Designing a minibinder against a cyanobacterial HEPN domain

The target is a HEPN domain-containing protein from Cyanophyceae.

Target sequence: MNDLSEARSLLNAANRDLRAMSGMTDSQVFADEIFGFHGQQTAEKALKAWISALGEVFPFTHDVAALLRIIEAKGYDVSSFWELAAFNDFAVRLRYAELENDVEPLDREQSIAMAQAIYQHVDNFISGQVSS

Starting minibinder: GLSKAEKLYLRLKEISGKKLKDRPREFIERFFELLGDKNVTLKEMFVELLKFFVSEEEAEEIAEELDDEEIIDVLFDLYDYFREKAEEQEKKQ

Co-folded model of the target and the binder:
């Protein structure tokens, strides 16, 4: 039996972070670390919602790439979502000033679009589970 | 097996139930203030947030025991916990 109640709860939480980051397009007002943190929260919670909807138990982790690998290992196509891993450690990497040259700033419009895409994909997936 | 980060998170959550039941919004506000301050290192941010639970001396000792990935894990877990608590307080208003 799928845990669709947990999946919807997690997806609702992801949506709250998605709405927050969608309002943070002005980098003069909102630091990259804060924008990236909300992006990370959106991706993580949406992916955990997807895992829950599969009837699986997601690990105790915040690693977006690891969550994607779990879904891929279950036979699902995640090829459109690997760029979400850019949120994974963005805020931390920016805090190490000497490493700032190794970390490109997030494109906020593209980041919002990617976060919206994973949210919508998982919403559709959960809806499909109910319909079947 | 629980990881060091999981064990610390559970300990801090237990302490929070005794000390922070009325202050989840203050934790969240401080979290973002520190996260957005580029003059604050990850370890400094962690120590400042741990002061909600323990003395500064204890916070510094804890921070020395963890690597950056473990610190990030604890910070994200604490954020999730207090975000939920802050939302519960908003519903009461």
């Amino acid at each position: 039996m799928n845990d669709l109640s947990e999946a919807r709860s997690l997806l609702n939480a992801a949506n709250r972070d998605l709405r927050a980051m969608s309002g943070m397009t002005d980098s003069q007002v909102f630091a990259d670390e804060i924008f990236g943190f909300h992006g990370q929260q959106t991706a993580e919670k949406a992916l955990k919602a997807w895992i829950s909807a599969l009837g699986e138990v997601f690990p105790f982790t915040h690693d977006v790439a690891a969550l994607l690998r779990i879904i891929e290992a279950k036979g699902y196509d995640v090829s459109s979502f690997w760029e979400l891993a850019a949120f994974n450690d963005f805020a931390v990497r920016l805090r190490y000033a000497e490493l700032e040259n190794d970390v490109e700033p997030l494109d906020r419009e593209q980041s919002i679009a990617m976060a919206q895409a994973i949210y919508q994909h998982v919403d559709n997936f959960i809806s499909g589970q109910v319909s079947s | 097996g629980l990881s060091k980060a999981e064990k610390l998170y559970l300990r801090l959550k237990e302490i929070s139930g005794k000390k922070l039941k009325d202050r989840p919004r203050e934790f969240i506000e401080r979290f973002f203030e520190l996260l957005g301050d580029k003059n604050v290192t990850l370890k400094e941010m962690f120590v400042e947030l741990l002061k909600f639970f323990v003395s500064e001396e204890e916070a510094e000792e804890i921070a020395e025991e963890l690597d950056d990935e473990e610190i990030i894990d604890v910070l994200f877990d604490l954020y999730d916990y207090f975000r939920e608590k802050a939302e519960e307080q908003e519903k009461k208003q």

All structures and binding effects here are computed rather than measured, so they may be mistaken.

1. We change the binder's leucine 35 to glutamine, glycine 36 to phenylalanine and glutamate 87 to glutamine, and predicted binding is much weaker. The model cannot place this mutant reliably. Originally, Leu35 in helix 2 rests against the target's Glu33, Ile34 and Phe37, while Glu87 in helix 5 forms a salt bridge with the target's Arg16. Losing a hydrophobic side chain, losing a charge or adding bulk at position 36 could each be responsible. The starting design remains the running best.

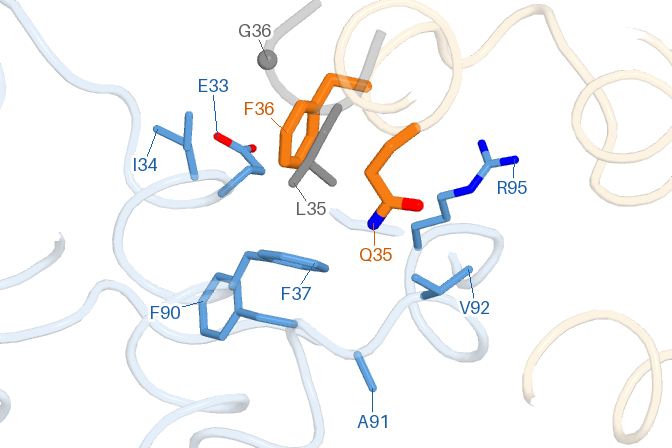
Leucine 35 to glutamine and glycine 36 to phenylalanine near the target's Glu33, Ile34 and Phe37, with old side chains gray, new ones orange and target residues blue. In every panel, a dashed line is a polar contact in that particular model; the text follows the consensus of the predictions, so the two can differ.

2. Aspartate 68 to tyrosine and aspartate 73 to serine, both in helix 5, are expected to help. Asp68 hydrogen-bonds to the target's Tyr96, whereas Tyr68 packs against it. Position 73 only grazes the target's His62, before and after. The aromatic contact may be useful, as may shedding negative charge against an acidic target. We carry both edits forward in the new running best.

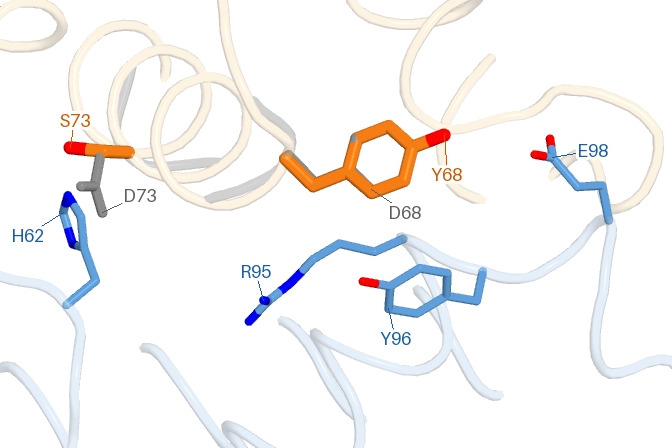
Aspartate 68 to tyrosine and aspartate 73 to serine, with the target's His62 and Tyr96.

3. With phenylalanine 32 to tyrosine, glycine 36 to valine and tyrosine 79 to phenylalanine, predicted affinity increases greatly. Tyr32 still lies against the target's Ile34, gives up packing on its Phe37, and now hydrogen-bonds to its His38. Val36 reaches the target's Ala31 and Ile34, which glycine hardly touches. Phe79 stays on the target's Phe37 and trades Gln41 for His38. This patch seems better fitted, though no edit can take sole credit. All three enter the running best.

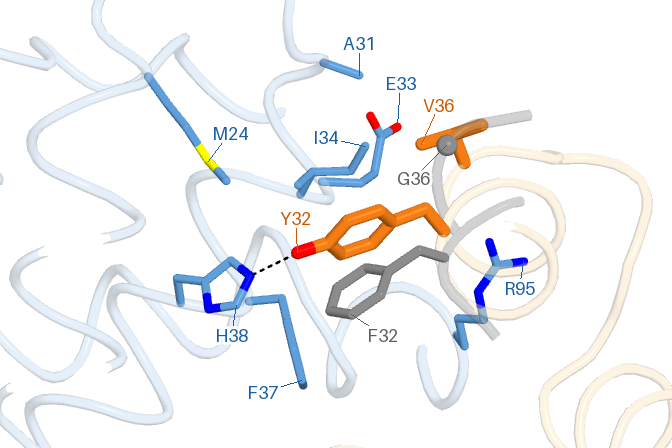
Phenylalanine 32 to tyrosine and glycine 36 to valine, beside the target's Ala31, Ile34, Phe37 and His38.

4. Glutamate 6 to glutamine and arginine 83 to methionine leave predicted binding about the same. Position 6 contributes little contact either way. Arg83 bridges to the target's Asp17 but also sits near its positive Arg16 and Lys45. Methionine gives up both attraction and repulsion, which may roughly cancel. Neither edit is kept.

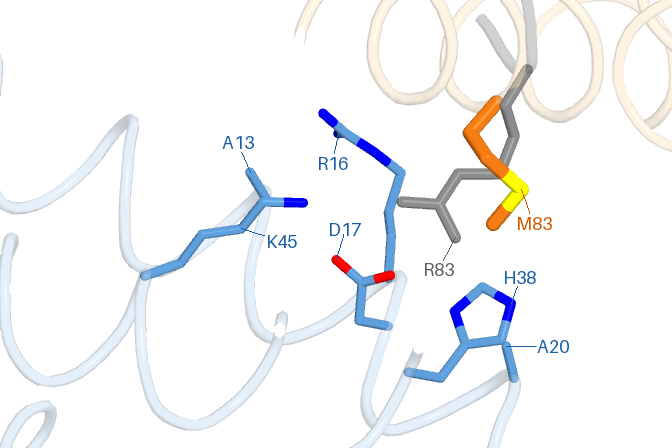
Arginine 83 to methionine, near the target's Arg16, Asp17 and Lys45.

5. For leucine 2 to tyrosine and phenylalanine 82 to asparagine, the modelled interaction gets stronger. Leu2, in helix 1, has no lasting hold on the target, but Tyr2 settles against Phe60 in a target loop. Position 82 stays out of the interface. The new ring contact is a plausible explanation, although Asn82 could act indirectly. This mutant becomes the running best.

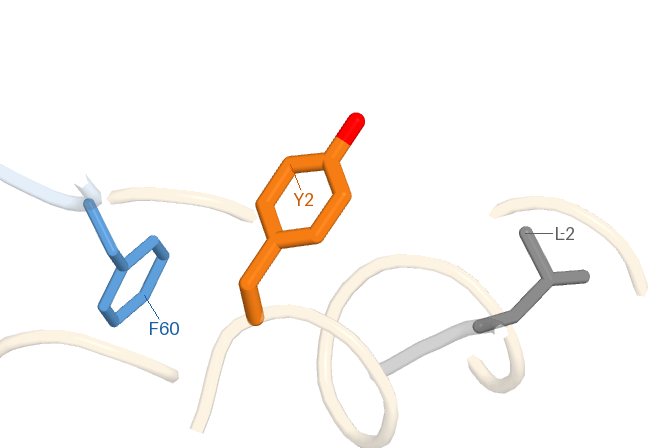
Leucine 2 to tyrosine by the target's Phe60, with the old binder laid onto the new pose.

6. Changing tyrosine 32 to valine, phenylalanine 79 to methionine and arginine 83 to glutamine makes the binder far less likely to bind, by the model. No dependable pose emerges. The edits remove the hydrogen bond to the target's His38, the ring against its Phe37 and the salt bridge to its Asp17. Since mutant 4 tolerates losing Arg83, the aromatic losses are the likelier cause.

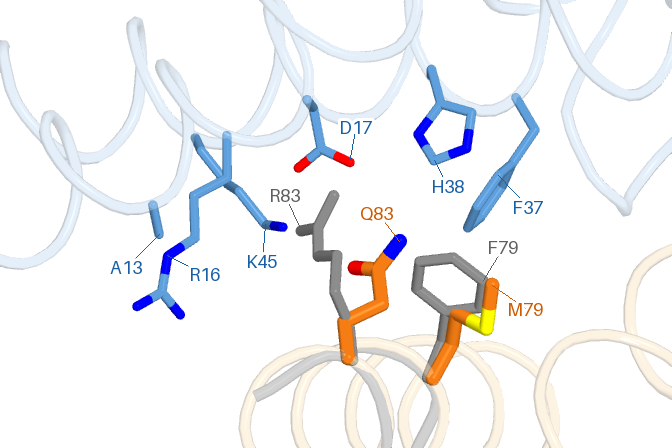
Arginine 83 to glutamine and phenylalanine 79 to methionine, laid onto the earlier pose near the target's Asp17, Phe37 and His38.

7. Leucine 35 to alanine with asparagine 39 to glycine is expected to hurt badly. Again the model finds no convincing placement. Asn39 is a loop residue with no regular target contact, so suspicion falls on position 35, where alanine is probably too short to cover the target's Ile34 and Phe37.

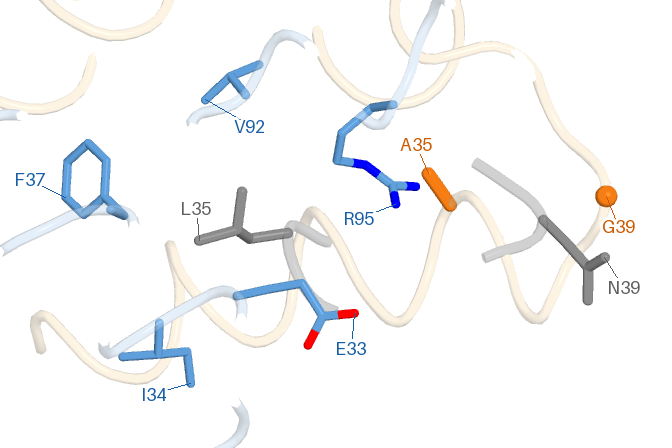
Leucine 35 to alanine and asparagine 39 to glycine, laid onto the earlier pose near the target's Glu33, Ile34 and Phe37.

8. Next come glutamate 69 to tyrosine and phenylalanine 76 to leucine, and predicted affinity decreases. Position 69 touches the target's Phe60 with either side chain. Phe76 spans the target's Phe37, Gln41 and His62, but leucine misses His62. That shorter reach may contribute to the drop.

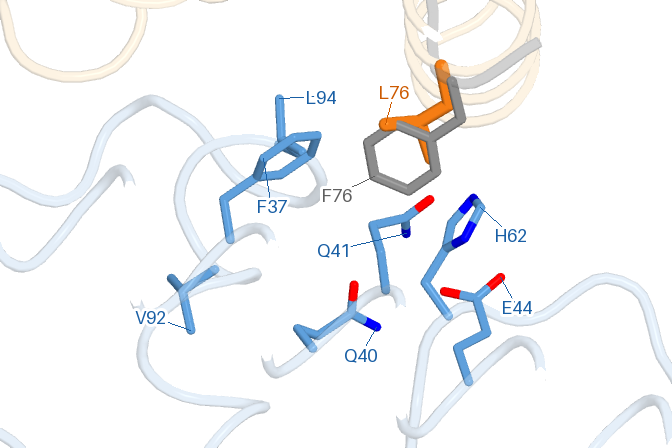
Phenylalanine 76 to leucine, with the target's Phe37, Gln41 and His62.

9. Aspartate 37 to tryptophan and leucine 42 to lysine give weaker predicted binding. The binder's position 37 makes no consistent contact in either form, and position 42, in helix 3, merely goes from brushing the target's Arg95 to brushing its Leu94. The contacts do not explain this result.

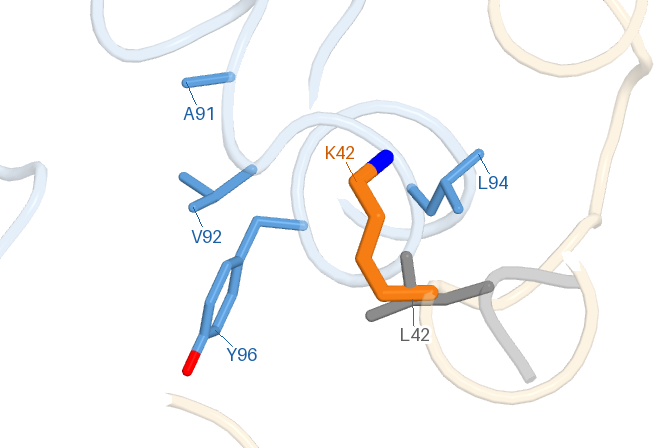
Leucine 42 to lysine, near the target's Val92, Leu94 and Tyr96.

10. When we change valine 40 to alanine and phenylalanine 79 to tyrosine, the modelled interaction gets weaker. Yet Ala40 gains a backbone hydrogen bond to the target's Arg95, and Tyr79 packs against its Phe37 and His38 just as phenylalanine does. Perhaps the hydroxyl is costly to bury, which would agree with mutant 3, but the contacts leave the cause open.

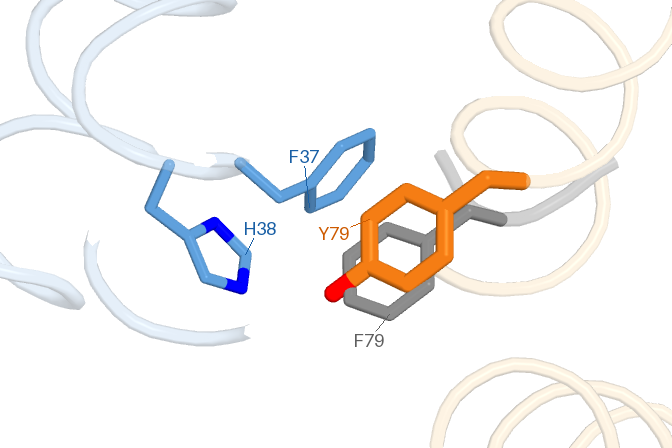
Phenylalanine 79 to tyrosine, against the target's Phe37 and His38.

11. Glutamate 69 to isoleucine, isoleucine 72 to valine and phenylalanine 79 to isoleucine sharply decrease predicted affinity. Position 69 lets go of the target's Phe60, position 72 of its His62, and position 79 of its His38. The pose shifts, and the binder's Leu35 and Phe76 come away from the target's Phe37. These branched replacements appear to fit poorly as a group.

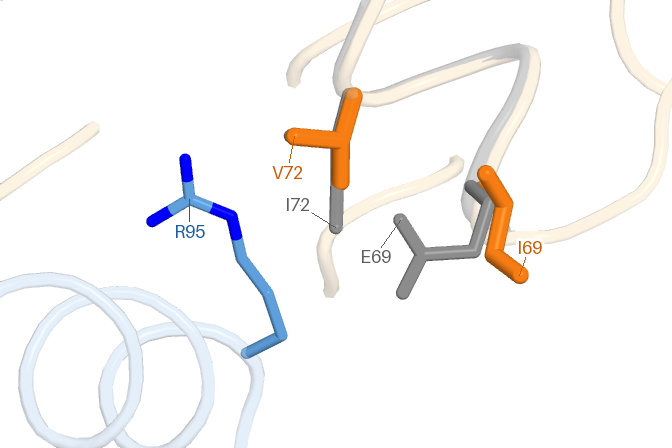
Isoleucine 72 to valine and glutamate 69 to isoleucine, with the target's Arg95 and the old binder laid onto the new pose.

12. Alanine 5 to methionine, leucine 34 to methionine and leucine 35 to arginine are expected to hurt. Met5 gains packing on the target's Phe60, and Met34 stays clear of the interface. Arg35 hydrogen-bonds to the backbone of the target's Glu33 and Phe90 and keeps contact with its Phe37, but loses its Ile34. Those polar bonds may not repay the cost of putting a charge where leucine fits.

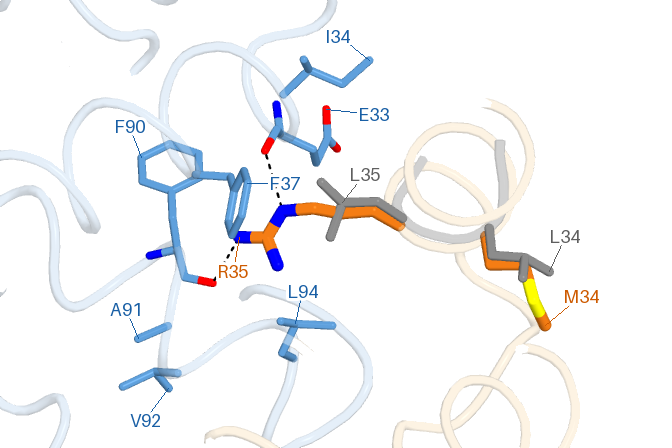
Leucine 35 to arginine and leucine 34 to methionine, near the target's Glu33, Ile34, Phe37 and Phe90.

13. After tyrosine 2 to glutamate and phenylalanine 76 to lysine, predicted binding is far weaker. Glu2 loses the target's Phe60. Lys76 looks well connected, with hydrogen bonds to the target's Gln40, Gln41 and His62 and a salt bridge to its Glu44, but it abandons the target's Phe37. Burying a charge means stripping away its water, so the new bonds probably cannot make up for the lost rings.

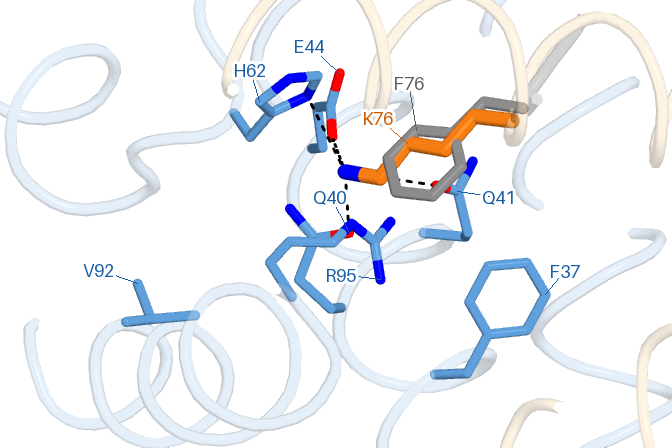
Phenylalanine 76 to lysine, among the target's Phe37, Gln40, Gln41, Glu44 and His62.

14. With aspartate 80 to tryptophan and arginine 83 to asparagine, the mutant is much less likely to bind, by the model. Trp80 leans on the target's Arg16 and Asp17 but forfeits the salt bridge to its Lys45. Asn83 loses the bridge to the target's Asp17. This charged patch seems to favor charge pairing over bulk, and mutant 4 points to Asp80 as the greater loss.

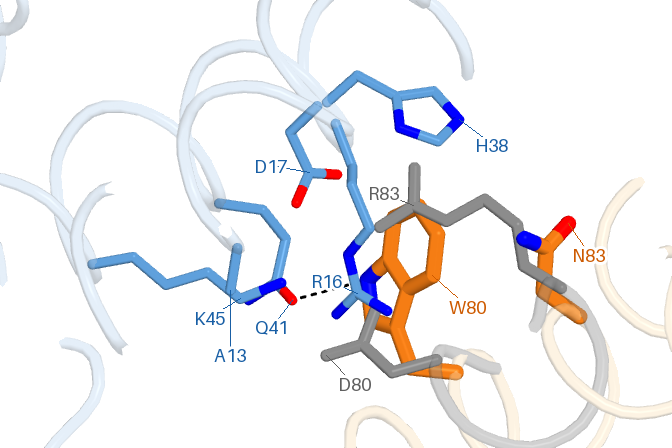
Aspartate 80 to tryptophan and arginine 83 to asparagine, facing the target's Arg16, Asp17 and Lys45.

15. Phenylalanine 76 to valine plus glutamate 87 to glutamine weakens the modelled interaction. Val76 keeps the target's Gln41 but reaches neither its Phe37 nor its His62. Gln87 gives up the salt bridge to the target's Arg16, although the binder's Glu84 takes over that pairing. This compensation suggests that the missing ring matters more.

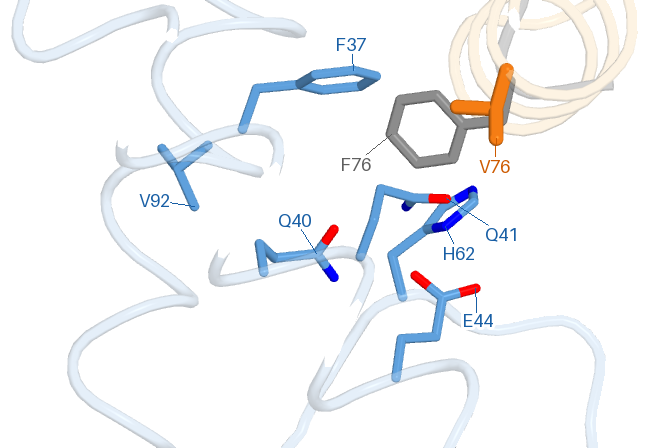
Phenylalanine 76 to valine, near the target's Phe37, Gln41 and His62.

16. For glutamate 69 to arginine and glutamate 87 to aspartate, predicted affinity decreases steeply. Asp87 preserves the salt bridge to the target's Arg16, while Arg69 leaves its Phe60 and only skims its His62. Position 69 is the more obvious suspect, though these modest contact changes hardly account for so large a fall.

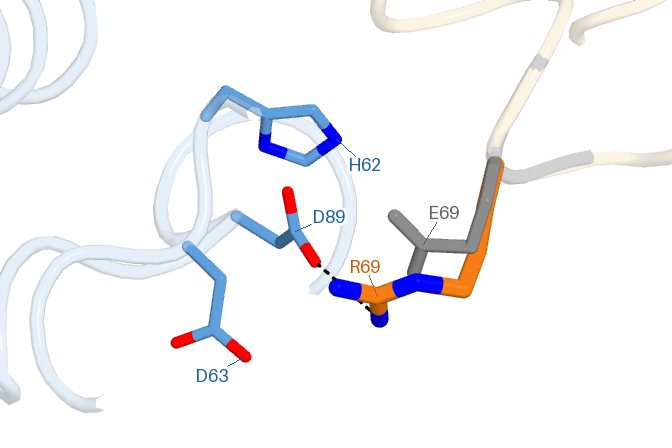
Glutamate 69 to arginine near the target's His62, Asp63 and Asp89, with the old binder laid onto the new pose.

17. Tyrosine 32 to arginine and aspartate 80 to asparagine are expected to hurt considerably. Arg32 still touches the target's Ile34 but makes no hydrogen bond to its His38, and the binder's Val36 slips off that isoleucine. Asn80 replaces the salt bridge with neutral hydrogen bonds to the target's Gln41 and Lys45. Either the lost tyrosine or the lost charge could be to blame.

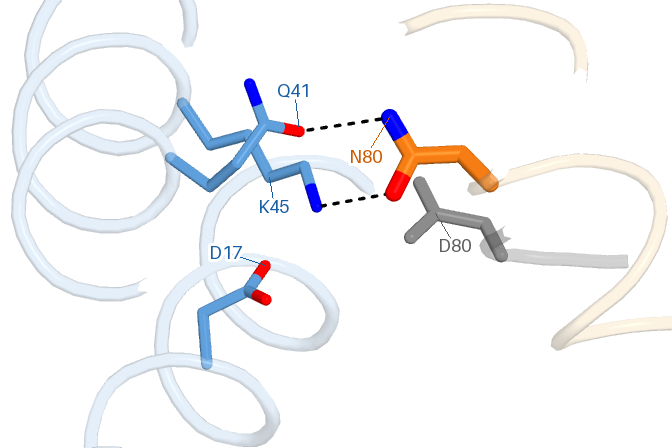
Aspartate 80 to asparagine, with the target's Asp17, Gln41 and Lys45.

18. We change asparagine 39 to threonine, phenylalanine 79 to leucine and glutamate 84 to lysine, and the modelled interaction gets much weaker. Thr39 remains away from the target. Leu79, like isoleucine earlier, keeps the target's Phe37 but loses its His38, suggesting that a ring is needed to span both. Lys84 barely meets the target's Arg16, though their like charges may add a penalty.

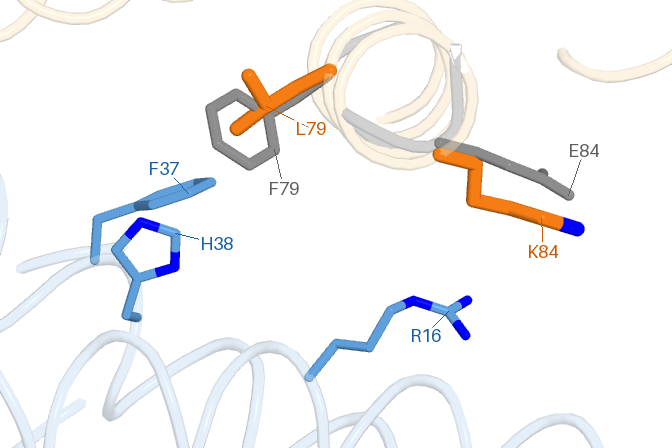
Phenylalanine 79 to leucine and glutamate 84 to lysine, with the target's Arg16, Phe37 and His38.

19. Glutamate 69 to tyrosine with glutamate 84 to methionine makes the binder less likely to bind, by the model. Tyr69 only brushes the target's Phe60, where glutamate packs against it, and Met84 loses a faint contact with the target's Arg16. Every mutant replacing Glu69 fares worse, hinting that glutamate suits this position, though it is never changed alone.

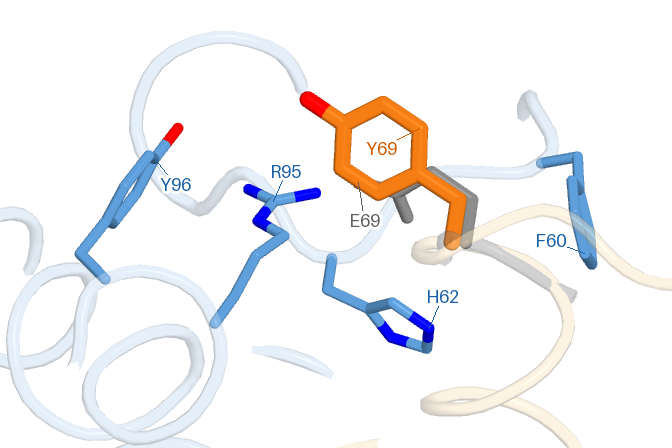
Glutamate 69 to tyrosine, near the target's Phe60 and His62.

The overall best is mutant 5, which also carries the edits of mutants 2 and 3. Its predicted binding is much stronger than the starting design's, and the model is confident of its interface.

Final minibinder: GYSKAEKLYLRLKEISGKKLKDRPREFIERFYELLVDKNVTLKEMFVELLKFFVSEEEAEEIAEELDYEEIISVLFDLFDYNREKAEEQEKKQ

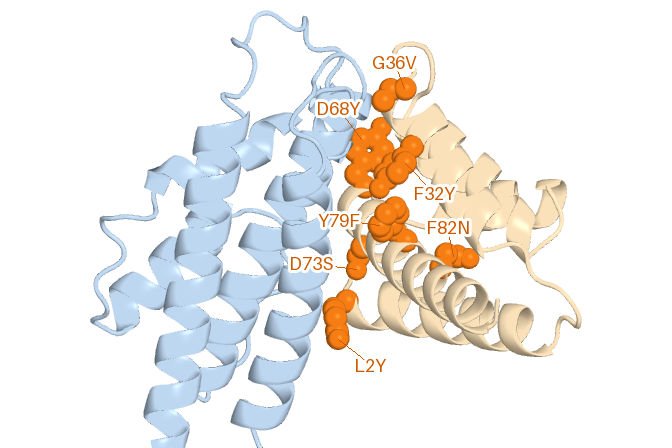
The final complex, with the target pale blue, the binder pale orange and side chains that differ from the start as orange spheres.

So what does this target want? The predictions favor a hydrophobic center on the target's Ile34, Phe37 and His38, covered by binder helices 2 and 5. On the binder, that means phenylalanines at 31, 76 and 79, leucine at 35, valine at 36, and a tyrosine at 32 that hydrogen-bonds to the target's His38. Toward one edge, Tyr2, Glu69 and Ser73 meet the target's Phe60, while Ile72 and Phe76 meet its His62. Toward the other, the predictions favor Asp80 opposite the target's Lys45 and an acidic side chain near its Arg16, with Arg83 apparently more replaceable.

Because the edits come in groups, these preferences are inferences. The predictions argue against exchanging the central rings for aliphatic side chains, shrinking Leu35, neutralizing Asp80, or putting charges into the hydrophobic center, even when those charges bring new hydrogen bonds.